Reading the interface between a minibinder and a Flavobacterium PsbP domain

A site that mixes aromatic rings, aliphatic side chains, acidic groups and exposed backbone poses a chemical problem: a binder has to cover the oily parts while compensating any polar group it takes away from water. The PsbP C-terminal domain-containing protein from Flavobacterium presents such a surface, spread over strands, loops and helices. All structures and binding effects described here are inferred by computation, not observed in experiments.

The target sequence is: MKIKTYLTALLILVSFNFYAQSKMLTGPKHLIRLEIPKNWVQAENDQIPFLIRPDEKNSSDDTYMYVYGLDYQSPPDLNLWIEGNSSELKNDIPEIKIGELNYSFENLKKDNFLTGRYKVVSYIYPNFKEEALLVIESKTTIITAVLAAKDHAEFNKYLNSFKELVNSIKINAAKVTFE

The starting binder, 72 residues long, is: MEEIEDTPLEREIQKELARRQRAYLRARDGDDDPSDVLVFPFWFDEDGNPYMLVLHYSDDPDDDEVRLFRVK

Predicted structure:
């Protein structure tokens, strides 16, 4: 009777599949590794390289997270990037509330690619949509991670999942050429 | 390569990404020409299938912009 062997193999396969939820994003100058947080799933048929939603039947379609990298030929500046983005939003949506969340992430400290500069900006829209936008500066790339939520209650519900996602992020320089 | 159909959410996020890029270029240069940005996000699903989306905001005629959606 090999039933224990099959159950052990099944548990290993399930564990391996859970571990395979690690994802890799790359651009010409950056490589991002990250993990889908517990109780979240990848959205299907998406054209955003990493777009995830809560794995809950009643979660809002307006609640999601994504991660994205933008390469630049000149070294990007964190504060100018955020000021440009926030001022344009304020011009377009004068009632938007803009803030800062003072979080620390050990994995985003300075190294040979990361500058060690990052900031979490918060946005509250007139329709009560609430976002956390993490902006990470590297020598060539701005990396962003976003939590968007329908309202403040859902934002608070999933804020720990956002931190879990960010804590899983590993960023390296890359050189990808098309020849 | 296979073009993947957008959802309304994906279109909204793509629009926001483009707006953020233009806002930065305008703040940095006073000009929102995106020729300085090449974006080639690349990821793998749980079956190991590669996905690549190219967002290239350039009017430089020497740029080979390839909008790659899904690599089968």

The binder meets the target mainly through its first helix and first strand. Each candidate is made from, and compared with, the best design so far, called the parent sequence.

Computationally, the binder carrying Leu17Ile binds more favorably than the parent sequence. Either side chain at this first-helix position rests against target Tyr68, but binder Arg20 now gains a hydrogen bond to that tyrosine. Moving the branch point closer to the backbone may let neighboring groups settle better around the ring. Ile17 is carried forward.

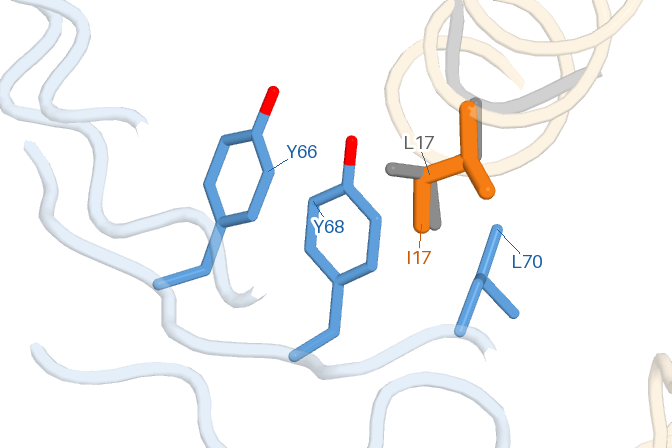
Leu17Ile near target Tyr66, Tyr68 and Leu70, with the old side chain gray, the new one orange and target residues blue. In every panel, a dashed line is a polar contact in that particular model; a bond that most other predictions lack is treated as absent in the text.

Compared with the parent sequence, the Glu10Asn candidate shows essentially no change in predicted affinity. In the first helix, glutamate hydrogen-bonds to the backbone of target Gln47. Asparagine also bonds to Gln47 and stays against target Ile48, suggesting that the negative charge is dispensable. Glu10 stays.

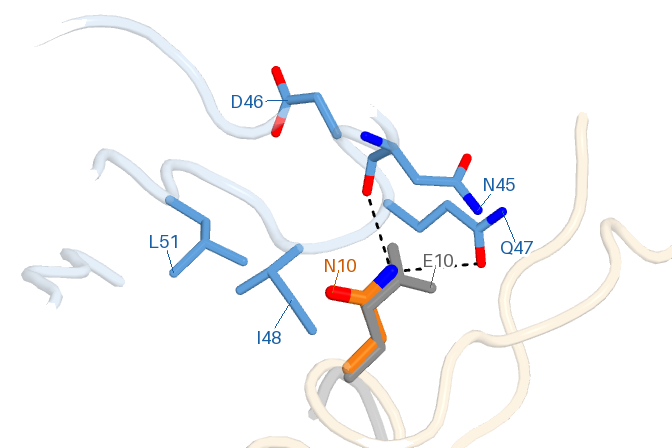
Glu10Asn beside target Asn45, Asp46, Gln47 and Ile48.

If the binder takes on Asp36Tyr, its engagement with the target is expected to be preserved. This first-strand aspartate only grazes target Tyr72 and Gln73, and tyrosine finds no lasting partner. A ring presumably earns little without a surface to cover, and the mutation is set aside.

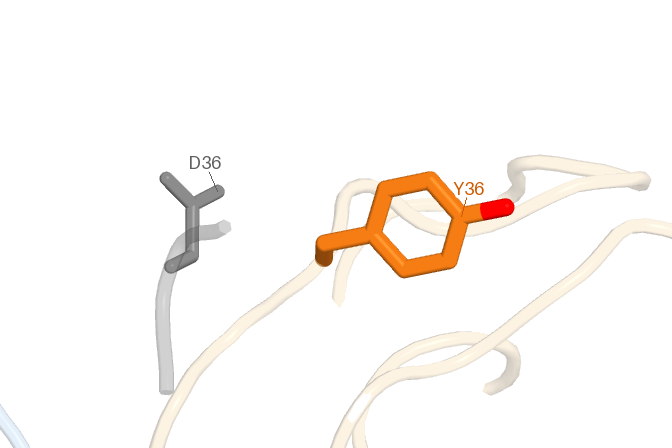
Asp36Tyr, with the old binder overlaid on the new pose and no target residue close enough to draw.

The Trp43Val form is predicted to grip the target about as tightly as the parent sequence. On the first strand, tryptophan touches target Leu25 and Pro49, while valine keeps only the proline. A small nonpolar contact appears sufficient, though it offers no advantage, so Trp43 remains.

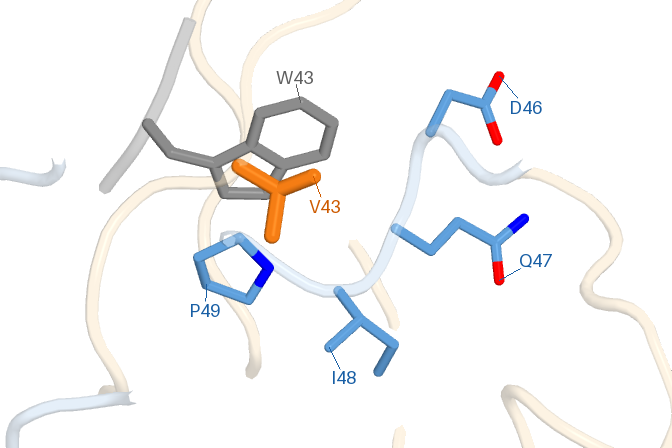
Trp43Val near target Gln47, Ile48 and Pro49, with the old binder overlaid on the new pose.

Computationally, the Leu68Glu candidate binds comparably to the parent sequence. Leucine reaches target Gln47 from the binder's third strand, whereas glutamate makes no persistent contact. That touch seems to contribute little, and the mutation is not kept.

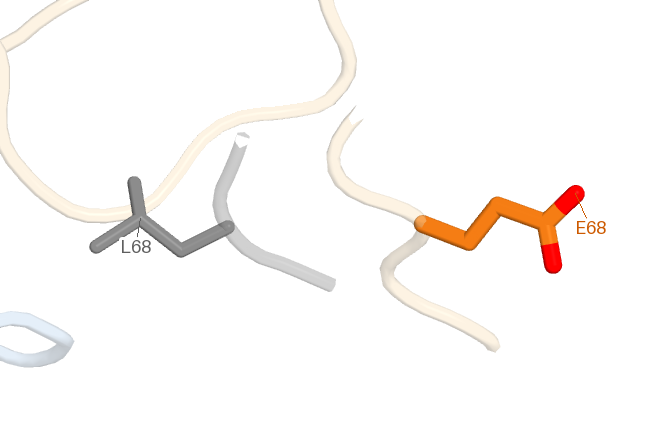
Leu68Glu, with the old binder overlaid on the new pose and no target residue within drawing range.

Relative to the parent sequence, Trp43Phe leaves modelled affinity about the same. The binder shifts on the target, and phenylalanine, like valine, gives up target Leu25 while holding Pro49. This again points to the proline as the relevant partner. The parent sequence stands.

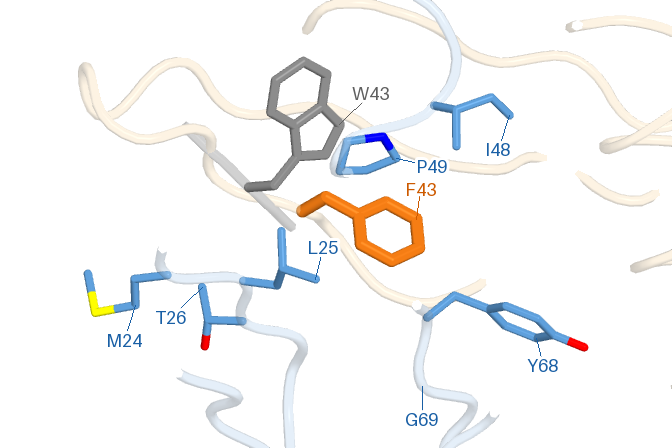
Trp43Phe with target Leu25, Thr26, Ile48 and Pro49.

With Arg20Lys, the binder's engagement is predicted to be preserved. Arginine extends from the first helix to hydrogen-bond with target Tyr66 and Tyr68 and lie against Trp81. Lysine loses those bonds but touches target Trp81, Asn85 and Leu133, while binder Arg19 loses its bond to Asn85. Both side chains are long and positive, a combination that suits the electron-rich faces of aromatic rings and may matter more than the particular bonds. Arg20 is retained.

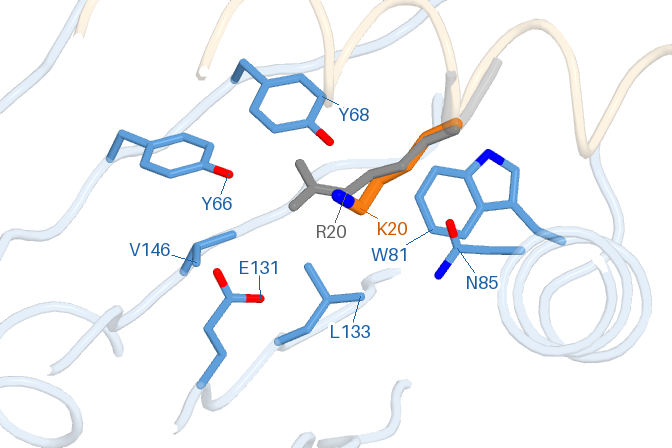
Arg20Lys among target Tyr66, Tyr68, Trp81, Asn85 and Leu133.

In the model, the Phe44Met form holds the target about as tightly as the parent sequence. This first-strand position trades contact with target Met24 for contact with Thr26, apparently an even exchange. Methionine is not adopted.

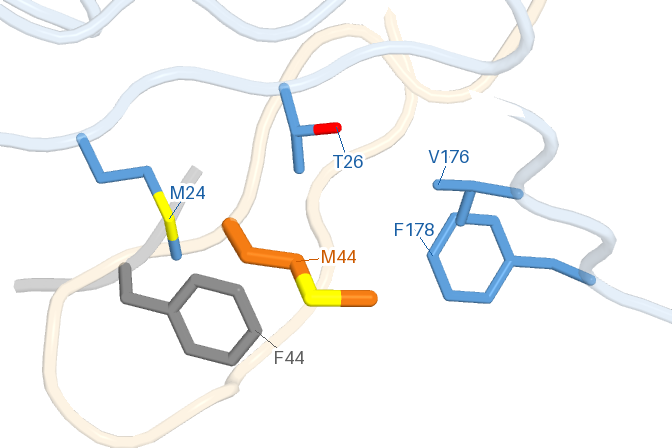
Phe44Met near target Met24, Thr26, Val176 and Phe178.

Computationally, the binder carrying Phe44Ile binds more favorably than the parent sequence. The binder repositions, and where phenylalanine touched target Met24, isoleucine nestles among Thr26, Gly27, Pro28, Val176 and Phe178. Its backbone also hydrogen-bonds to that of target Thr26. Beta-branched residues, which fork at the first side-chain carbon, favor extended strands, and this may explain why isoleucine achieves what methionine does not. Ile44 joins the parent sequence.

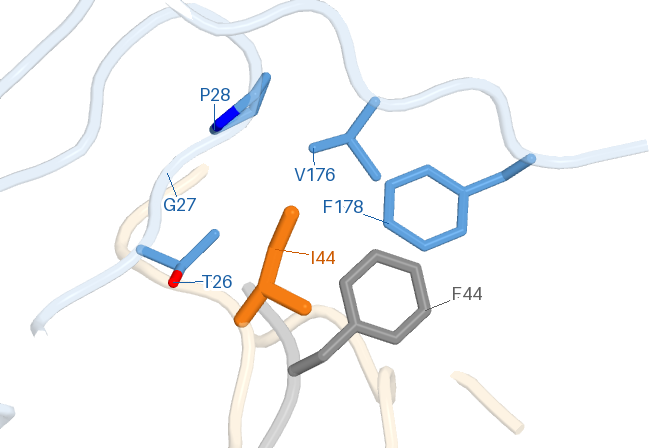
Phe44Ile among target Thr26, Gly27, Pro28, Val176 and Phe178, with the old binder overlaid on the new pose.

Against this parent sequence, the Arg20Tyr candidate shows a large loss of predicted affinity. Arginine bonds to target Tyr66 and Tyr68 and leans on Trp81 and Leu133, but the tyrosine variant cannot be placed reliably, so its contacts are unknown. A rigid, neutral ring is plausibly a poor substitute for a flexible cation, and it is rejected.

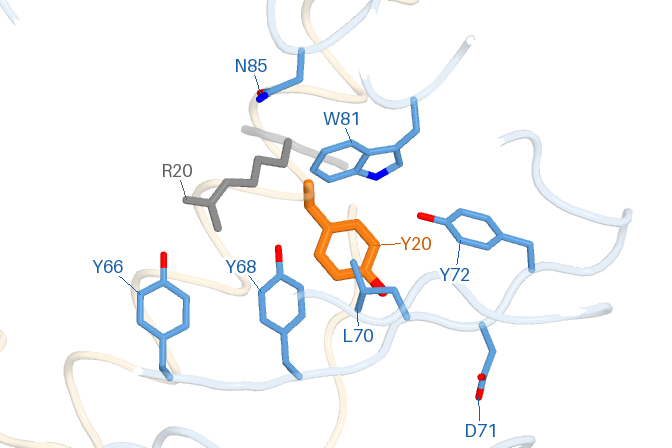
Arg20Tyr laid onto the earlier design's pose, near target Tyr66, Tyr68, Tyr72 and Trp81.

If the binder takes on Trp43Asn, its engagement is expected to be impaired. Tryptophan now touches target Asp46, Gln47 and Pro49, and asparagine keeps only Pro49. Binder Gln14 also loses a hydrogen bond to the target Gln47 backbone, and binder Ile44 leaves target Pro28. Since valine is tolerated, albeit in an earlier parent sequence, polarity is a likelier cause than small size. Trp43 stays.

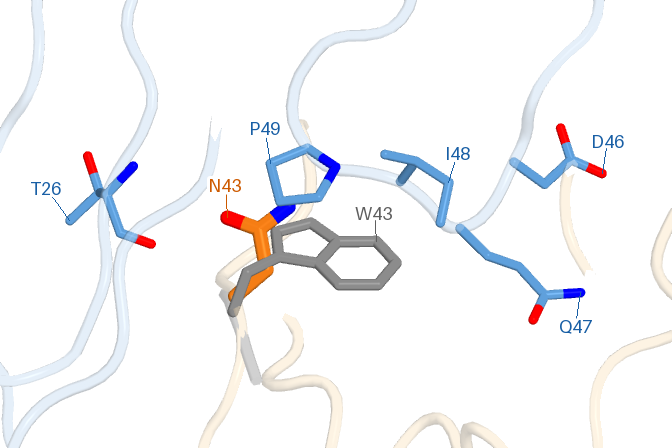
Trp43Asn beside target Asp46, Gln47 and Pro49.

The Arg20Val form is predicted to grip the target far less tightly than the parent sequence. No trustworthy bound arrangement emerges, so the explanation rests on chemistry: valine has neither the charge nor the reach that arginine brings to the target's aromatic cluster. The mutation is dropped.

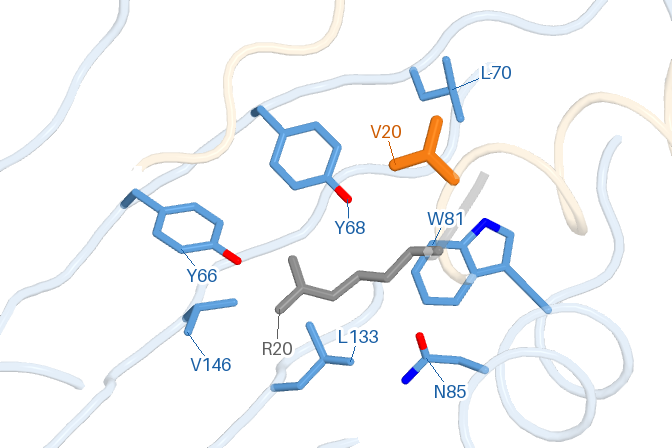
Arg20Val with target Tyr66, Tyr68, Trp81 and Leu133.

Computationally, the candidate combining Glu10Tyr and Leu68His binds less favorably than the parent sequence. Tyrosine spreads over target Gln47, Ile48, Pro49 and Leu51 but forfeits glutamate's hydrogen bonds to the backbone of Asp46 and Gln47. Histidine touches target Gln47 as leucine does, and the binder shifts. Added nonpolar contact may not repay the lost bonds, although neither mutation can be blamed alone. Neither is kept.

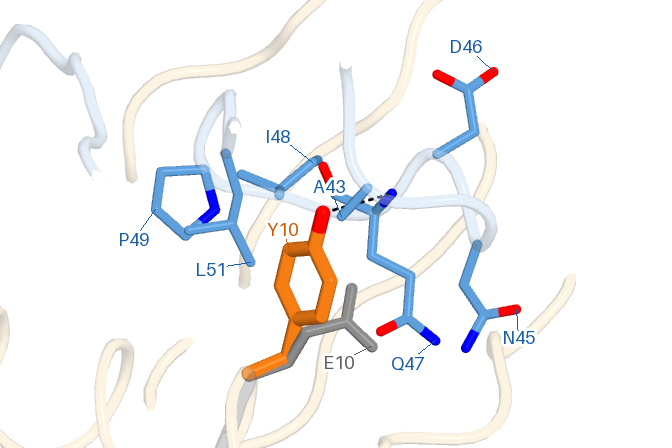
Glu10Tyr near target Asp46, Gln47, Ile48, Pro49 and Leu51.

In comparison to the parent sequence, the Leu25Ala binder shows a loss of computed affinity. This first-helix leucine merely brushes target Tyr72, and alanine has no stable contact, so direct interactions hardly explain the result. The effect may be indirect, since the binder moves and its Arg20 and Tyr24 lose touch with target Leu133 and Pro76, respectively. Binder Leu25 is retained.

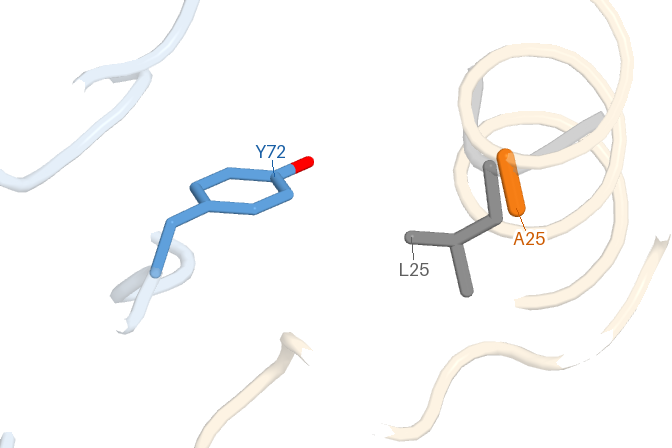
Leu25Ala beside target Tyr72.

With Arg20Met, engagement is expected to be severely impaired. Methionine touches target Trp81, Asn85 and Leu133, and its backbone bonds to Asn85, but arginine's bonds to the tyrosines vanish. Farther away, binder Ile44 loses its backbone bond to target Thr26. Lysine touches the same residues without penalty in an earlier parent sequence, so the missing positive charge is the likeliest cause. Arg20 stays.

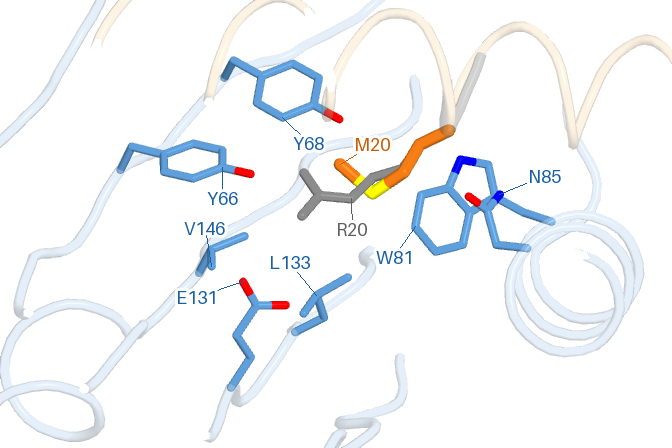
Arg20Met among target Tyr66, Tyr68, Trp81, Asn85 and Glu131.

The form carrying both Asp6Leu and Gln14Leu is predicted to grip the target far more tightly than the parent sequence. In the binder's opening loop, Leu6 touches target Gln47 as aspartate does. In the first helix, Leu14 exchanges a hydrogen bond to the target Gln47 backbone for nonpolar contact with Ile48. Binder Glu10 also no longer sits close to the like-charged target Asp46. Better burial of Ile48 and less repulsion could both contribute, but the two mutations' shares cannot be separated. Both are carried forward.

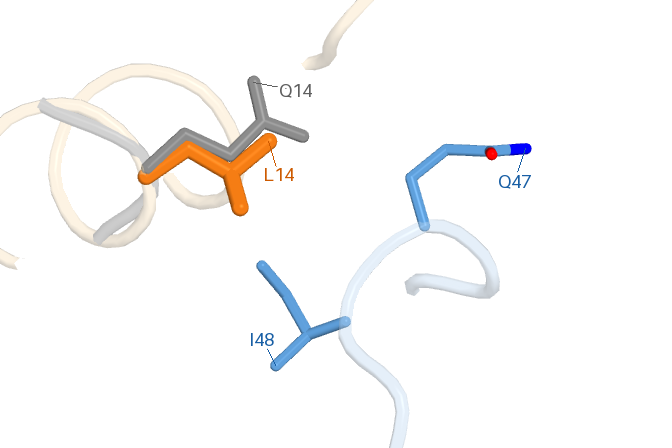
Gln14Leu beside target Gln47 and Ile48.

Computationally, Trp43Phe in this new background binds comparably to the parent sequence. Phenylalanine keeps tryptophan's contact with target Pro49 and adds Gln47 without evident benefit, consistent with a position that accepts several nonpolar shapes. Trp43 remains.

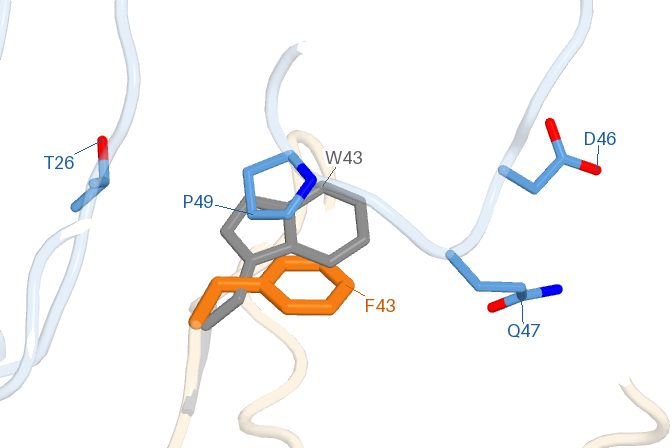
Trp43Phe near target Thr26, Asp46, Gln47 and Pro49.

The best design overall carries Asp6Leu, Gln14Leu, Leu17Ile and Phe44Ile, and is predicted to bind far better than the start, with a confidently modelled interface. Its sequence is: MEEIELTPLEREILKEIARRQRAYLRARDGDDDPSDVLVFPFWIDEDGNPYMLVLHYSDDPDDDEVRLFRVK

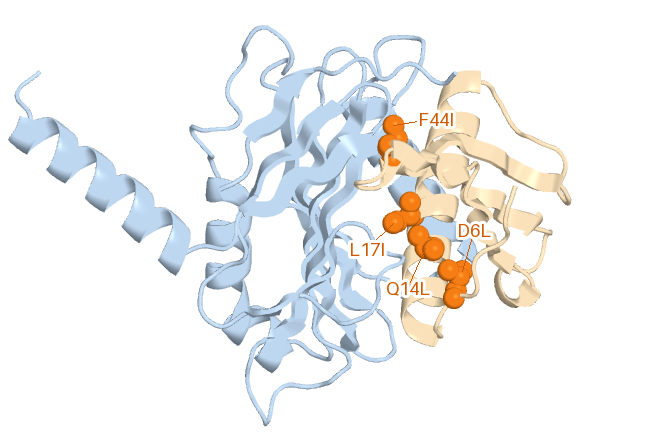
The whole final complex, with the target pale blue, the binder pale orange and side chains that differ from the start as orange spheres.

For this target, the predictions favor a long, positive side chain at binder position 20, facing target Tyr66, Tyr68 and Trp81. Arginine or lysine serves, while tyrosine, valine and methionine are very costly. Along the same helix they favor isoleucine at 17 against target Tyr68, and leucine at 14 against target Ile48, the latter tested only together with leucine at loop position 6. On the first strand they favor isoleucine at 44, which combines backbone pairing to target Thr26 with nonpolar contact around Pro28, Val176 and Phe178.

Binder position 43 appears to need a nonpolar group against target Pro49, with size mattering little, and position 10 accepts glutamate or asparagine as a hydrogen-bonding partner for target Gln47. The single mutations at binder positions 36 and 68 offer no predicted gain. The predictions argue against asparagine at 43, trimming binder Leu25 to alanine, combining tyrosine at 10 with histidine at 68 and, above all, removing the charge at 20.